Client: The target is a GreA/GreB family elongation factor from Nocardia carnea, possibly just one domain of it: MTSSSPIWLTMHAREQLEAELAELLAAQDTADAEAADQQDLLAARHQRTTRIAHIRNLLSNAVFGEDPPDDGIAEPGMVLTIRYDGTDDTETFLLGSRDAEHSDLEVYSPDSPLGAALTGARRGEQRSYKVPNGTEIAVTLLEAVPYGRTVTAASRPAR

The starting design is a minibinder of 83 residues: PSLREWVDIAVSTFNYSRENGDEEYAYEAINMLKRLLRVHPMSRDLIRRIIRFLKEFIRESEISEELREELEEFIEELERRLQ

The two are predicted to dock like this:
């Protein structure tokens, strides 16, 4: 089974996709009547139709904003903090879909090399993957926190 | 890995993406370079070489519009660092 993980997106991403869909559907009703160049019309129609289909598929099949269990296991919807072993370098990112923009947080897909290596890892667990030039990269999962908790935790405690 | 080794890893990861039609590798390589920019000083010459590579990658690869936009935004960021 080459089942990819469920597509996980934020509620903000859902709102963006719904707004874009509404705009594309509205443009479909008017843009064809106003096009002055047939070549531009055909290209724009195809791109719009393809995008509409993609957005509809996401809205029907993705998981929006549901926090995974707060059990410290890396899975879609978690914000992960990792260390690159042998260094002090760390990285914090959302394990989820890149189909919507996240202004403050980098995103790795569960289908990416790093994301795939980390899926299922527990806090403290080392995972490794091989990059195309043959180097093995080892990382350690330091934290896995549901995305919804990180948004709430941005409200600061007293210092 | 050293800065040079990481840049080589990123370049090989971009090339793997092109050779295999798997854009997740290109996105991973972008994130590698963004991290390196945060944690390592890079010379202007290295930044120019990265920009040249990325422009060549866009020209020579069949990529989605989404990836093209991501790469172009990253190139603009790199160019701002040279100013």

Where does it sit?

Consultant: Its first helix lies against the target's Y84 and the stretch from V131 to I137. Its second covers target residues E106 to L114 and reaches D89 and R98. All structures and outcomes here are model predictions, with no experimental test behind them. Each variant is made from, and compared with, the best design so far, called the reference.

Client: Binder Y27, in helix 2, rests against target R98. Would Y27D strengthen the grip?

Consultant: No, the predicted grip weakens. D27 forms a salt bridge with R98, and binder K34 and E66 pair with target E106 and R51. An aromatic ring against the arginine is probably worth more than an exposed charge pair.

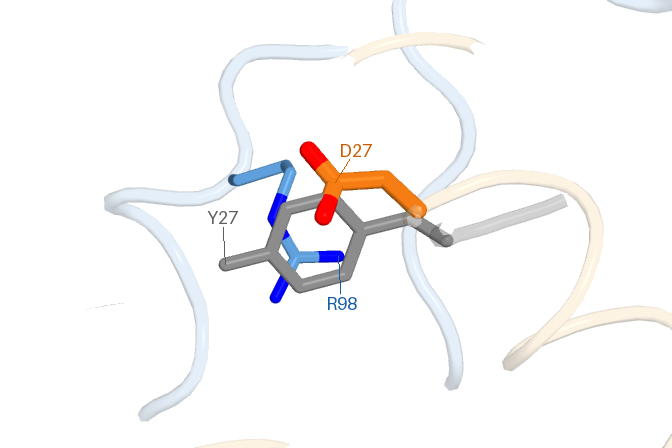
Y27D beside target R98, with the old side chain gray, the new one orange and target residues blue. Dashes in these pictures mark polar contacts in a single prediction; only those that persist from model to model count as bonds in the text.

Client: Binder I9, in helix 1, touches target V131 and T135. Binder E24, in helix 2, pairs with target R98 and touches D111 and S112. Tell me if I9Q with E24Y compromises binding.

Consultant: Yes, predicted binding is badly compromised. The binder has no reliable placement, so there are no new contacts to interpret. Losing either a hydrophobic contact or a charge pair could be responsible.

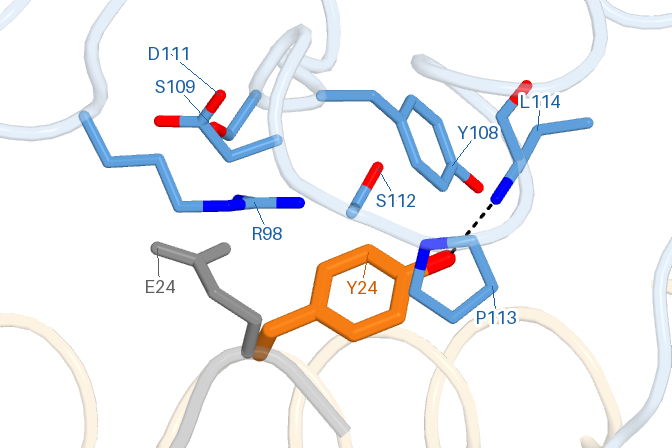
E24Y among target R98, Y108, S109 and D111 to L114.

Client: Binder Y25, in helix 2, lies against target P113 and P132. Which direction does affinity move with Y25H?

Consultant: Predicted affinity stays put, and so does the reference. H25 keeps P113 and loses P132, while binder S12 meets target N133. A smaller ring seems adequate.

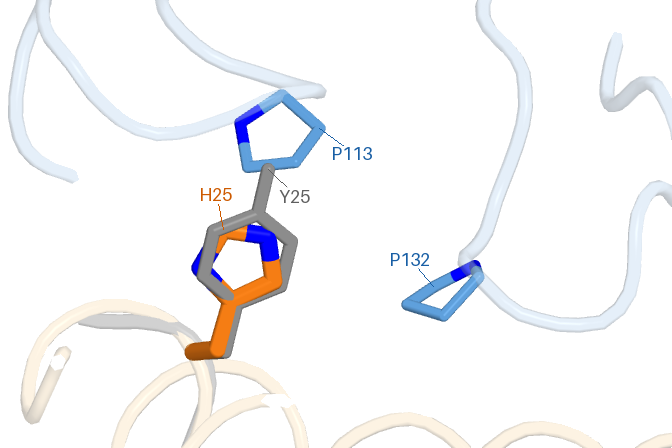
Y25H with target P113 and P132.

Client: Binder P1, in the terminal loop, grazes target I137. Binder E28, in helix 2, contacts target Y108, P113 and L114, with a hydrogen bond to the L114 backbone. Would P1R with E28N tighten the hold?

Consultant: No, modelled binding stays roughly where it was, so neither is kept. N28 retains only Y108, while R1 hydrogen-bonds to the backbone of target E136. That gain may offset the loss, or both may matter little.

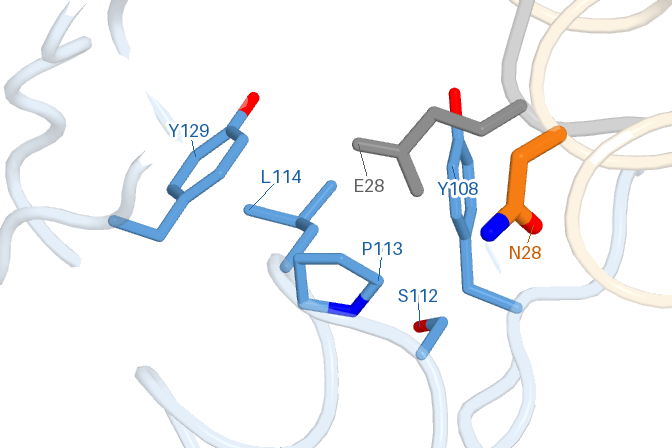
E28N with target Y108, S112, P113, L114 and Y129.

Client: In binder helix 2, N31 touches target Y108 and hydrogen-bonds to the V107 backbone. Binder R35 touches target Y84 and pairs with D89. Tell me if N31K with R35K compromises binding.

Consultant: Yes, predicted binding suffers. K31 trades the backbone bond for salt bridges with target E101 and E106, and K35 keeps the arginine's partners. Binder E66 also ends up near target D99, a like charge. That repulsion or the lost bond may contribute, but neither lysine can be singled out.

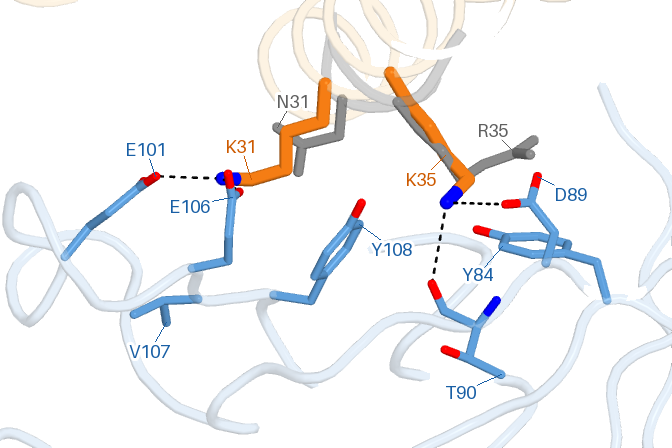
N31K and R35K with target Y84, D89, T90, E101 and E106 to Y108.

Client: Binder Y27 leans on target R98, while binder E66, in helix 4, has no lasting target contact. Which way does affinity go with Y27F and E66M?

Consultant: Upward, in the prediction, and this variant becomes the reference. F27 and M66 both lie against R98, and binder K34 pairs with target E106, though binder E70 comes near that same acid. Nonpolar surfaces around the long arginine side chain plausibly help, although the credit belongs to the pair.

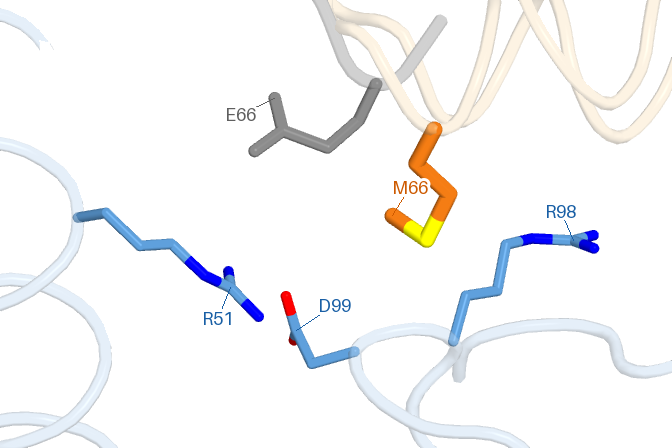
E66M with target R51, R98 and D99.

Client: Binder E24 still pairs with target R98 and touches D111 and S112. Would E24A strengthen the grip?

Consultant: No, the computed grip weakens. A24 reaches only S112. Binder E70 picks up a salt bridge with R98, but apparently cannot replace the glutamate's charge and reach at position 24.

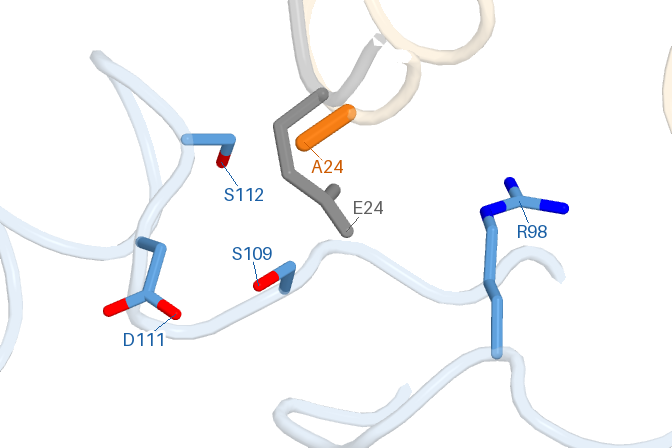
E24A with target R98, S109, D111 and S112.

Client: Take binder E24 again, with those same partners, and binder N31, which meets target V107 and Y108. Tell me if E24V with N31V compromises binding.

Consultant: Yes, severely, according to the prediction. V24 touches only S112, and V31 lies against target E106 and Y108 without the backbone bond. Binder E70 again pairs with R98, but binder E28 loses its packing against target L114. Beyond removing polar contacts, valine suits helices poorly, which may add to the cost.

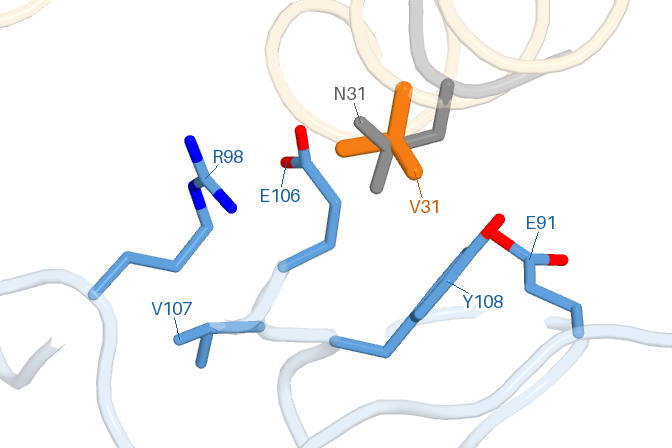
N31V with target E91, R98 and E106 to Y108.

Client: Binder N31 bonds to the target's V107 backbone, and binder M66 rests on target R98. Where does affinity move with N31L and M66E?

Consultant: Predicted affinity goes nowhere much, so N31 and M66 stay. L31 contacts target E106 and Y108, E66 forms a salt bridge with R98, and binder E24 sits near the like-charged target D111. Neither the backbone bond nor the methionine looks indispensable, though the substitutions could be offsetting each other.

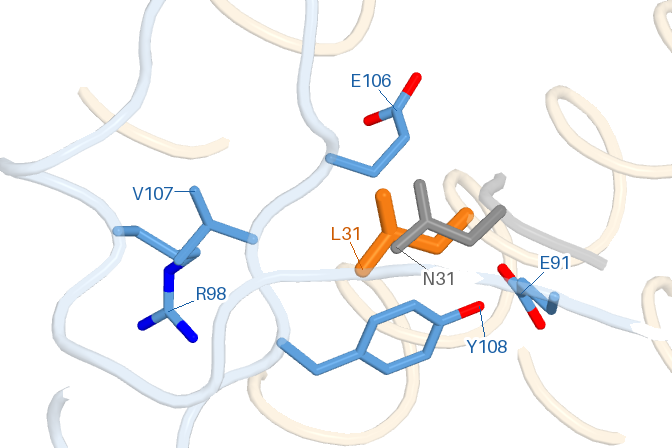
N31L with target E91, R98 and E106 to Y108.

Client: Binder Y16, in helix 1, sits against target P132. Would Y16N improve the hold?

Consultant: No, the predicted hold loosens. N16 still touches P132, but a small amide probably cannot match an aromatic face against the proline ring.

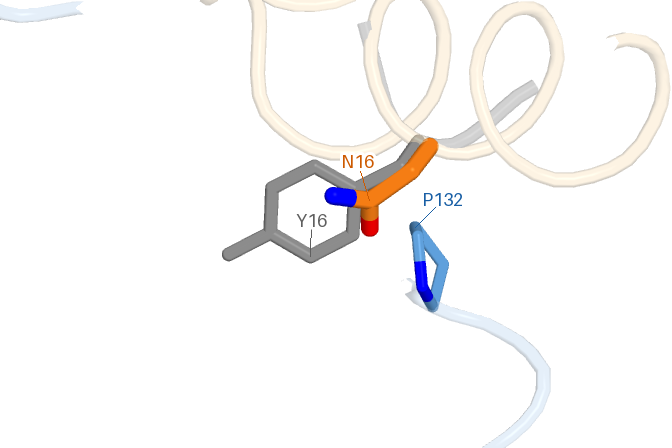
Y16N beside target P132.

Client: Staying with binder Y16 on target P132, tell me if Y16L compromises binding.

Consultant: Yes, modelled binding drops sharply. L16 touches P132 and binder R38 pairs with target E106, but binder I9, Y25 and E28 lose their packing on target T135, P132 and L114, respectively. Hydrophobicity alone is not enough; the tyrosine's shape may help seat both helices.

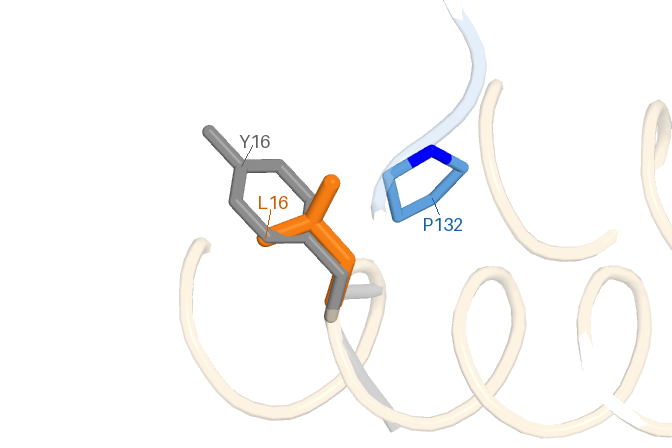
Y16L beside target P132, with the old binder overlaid on the new pose.

Client: In the binder's terminal loop, P1 skims target I137 and S2 has no consistent contact. Which direction does affinity take with P1M and S2N?

Consultant: Predicted affinity rises, making this the reference. M1 only brushes target T135, and N2 has no stable partner, so the contacts leave the gain unexplained.

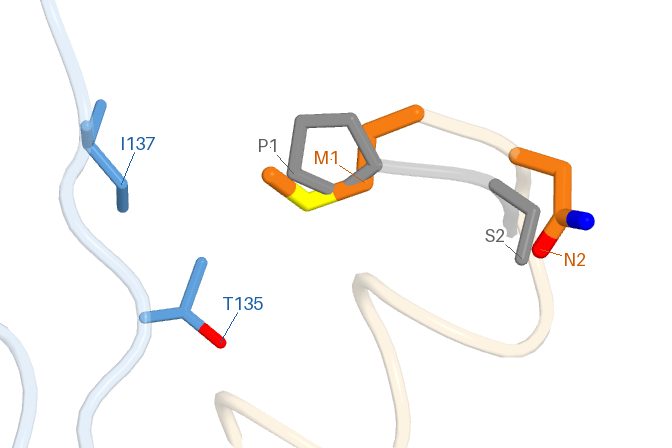
P1M and S2N with target T135 and I137.

Client: Binder Y16 covers target P132, and binder R35 now touches target Y84 and pairs with D89 and E91. Would Y16W with R35A strengthen the grip?

Consultant: No, the predicted grip is much weaker. W16 stays on P132, but A35 has no persistent contact, and new contacts from binder S12 and E24 to target N133 and S109 do not compensate. Losing the arginine is a likely cause, though tryptophan may also fit poorly.

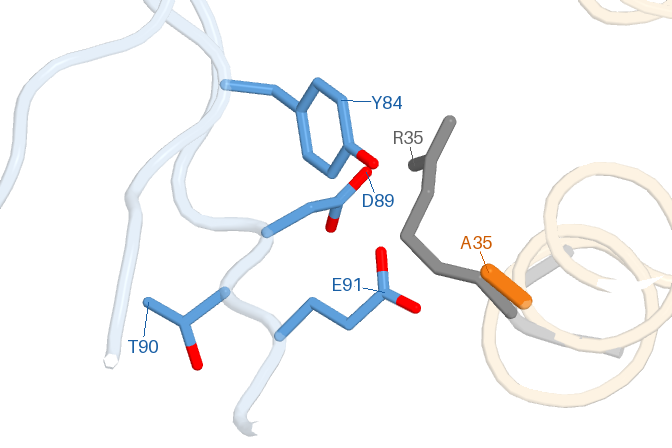
R35A with target Y84, D89, T90 and E91.

Client: Binder N31 meets target V107 and Y108, and binder R35 meets target Y84, D89 and E91. Tell me if N31H with R35F compromises binding.

Consultant: Yes, computed binding declines. H31 keeps Y108 but hydrogen-bonds to target E106 instead of V107. F35 touches all the arginine's partners without salt bridges, although binder R38 pairs with E91. A neutral ring probably suits those acids poorly, but the histidine may share the blame.

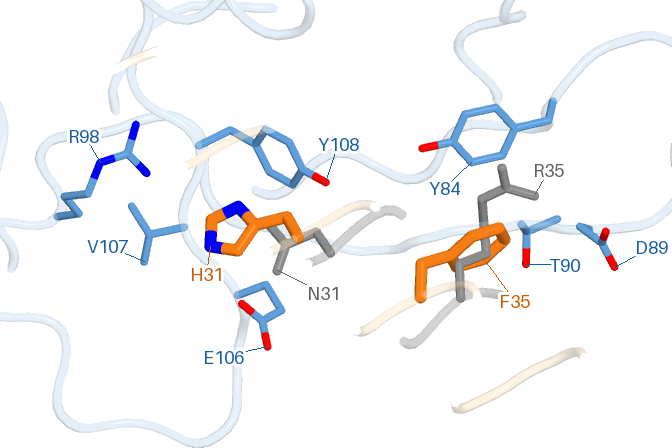
R35F and N31H with target Y84, D89, T90, R98 and E106 to Y108.

Client: Binder T13, in helix 1, touches target P132. Which way does affinity move with T13M?

Consultant: It is predicted to go up, and M13 joins the reference. It keeps the P132 contact, while binder S12 and E28 gain target N133 and Y129. A longer nonpolar side chain likely covers the proline better, and methionine also favors a helix more than threonine does.

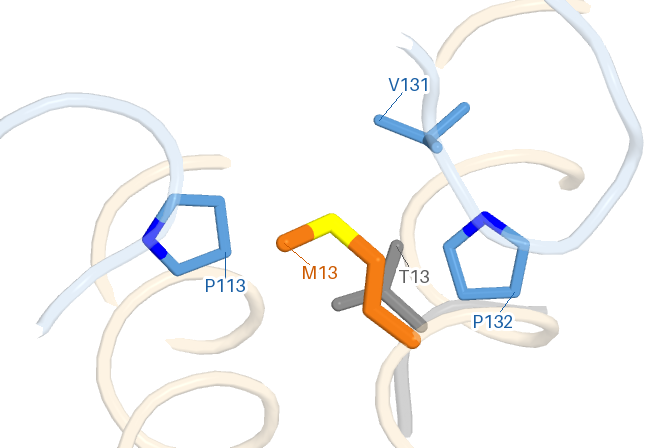
T13M with target P113, V131 and P132.

Client: Binder M13 lies on target P132, and binder E77, in helix 4, makes no regular target contact. Would M13L with E77M strengthen the grip?

Consultant: No, predicted binding is about the same, and the reference stands. L13 touches both target V131 and P132, while M77 finds no lasting partner. Leucine seems to serve much as methionine does.

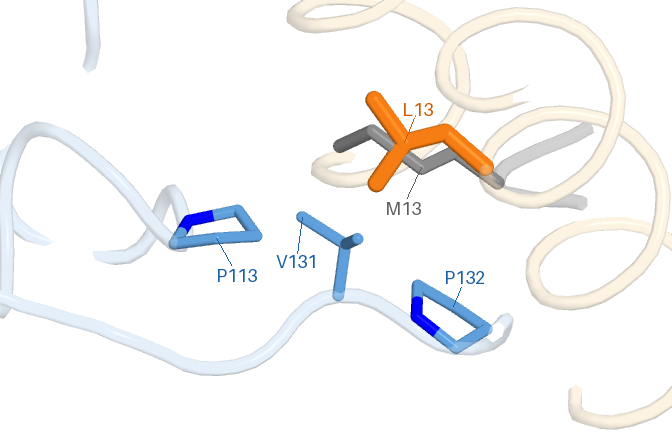
M13L with target P113, V131 and P132.

Client: Which design comes out best overall?

Consultant: The one carrying P1M, S2N, T13M, Y27F and E66M. Its interface is modelled with confidence, and it is predicted to bind far better than the start.

Its sequence is: MNLREWVDIAVSMFNYSRENGDEEYAFEAINMLKRLLRVHPMSRDLIRRIIRFLKEFIRESEISEMLREELEEFIEELERRLQ

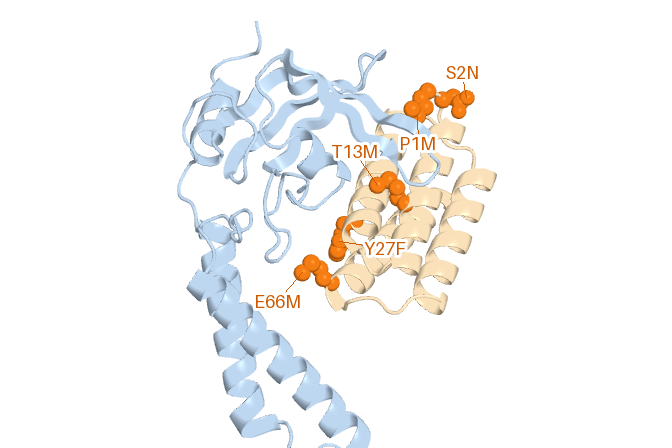
The final complex, with the target pale blue, the binder pale orange and side chains that differ from the start as orange spheres.

Client: So what does this target want from a binder?

Consultant: Around target P132, the predictions favor tyrosine at binder position 16 and a sizeable nonpolar residue, methionine or leucine, at 13. Binder Y25 also reaches that proline, though histidine is tolerated there. Binder W6 and I9 cover target Y84, V131, T135 and I137, but neither is changed on its own.

Around target R98, they favor glutamate at binder 24 and an aromatic ring at 27, with F27 and M66 improving the design together. At binder 35, they favor arginine facing target Y84, D89 and E91, although every replacement comes with another substitution. Binder E28 and N31 bond to the target backbone, yet each can be exchanged in a paired variant with little predicted cost.

The predictions argue against asparagine or leucine at binder 16, small nonpolar residues at 24 and aspartate at 27. Here an added salt bridge is no assurance of a better design, especially if it costs a well-placed ring.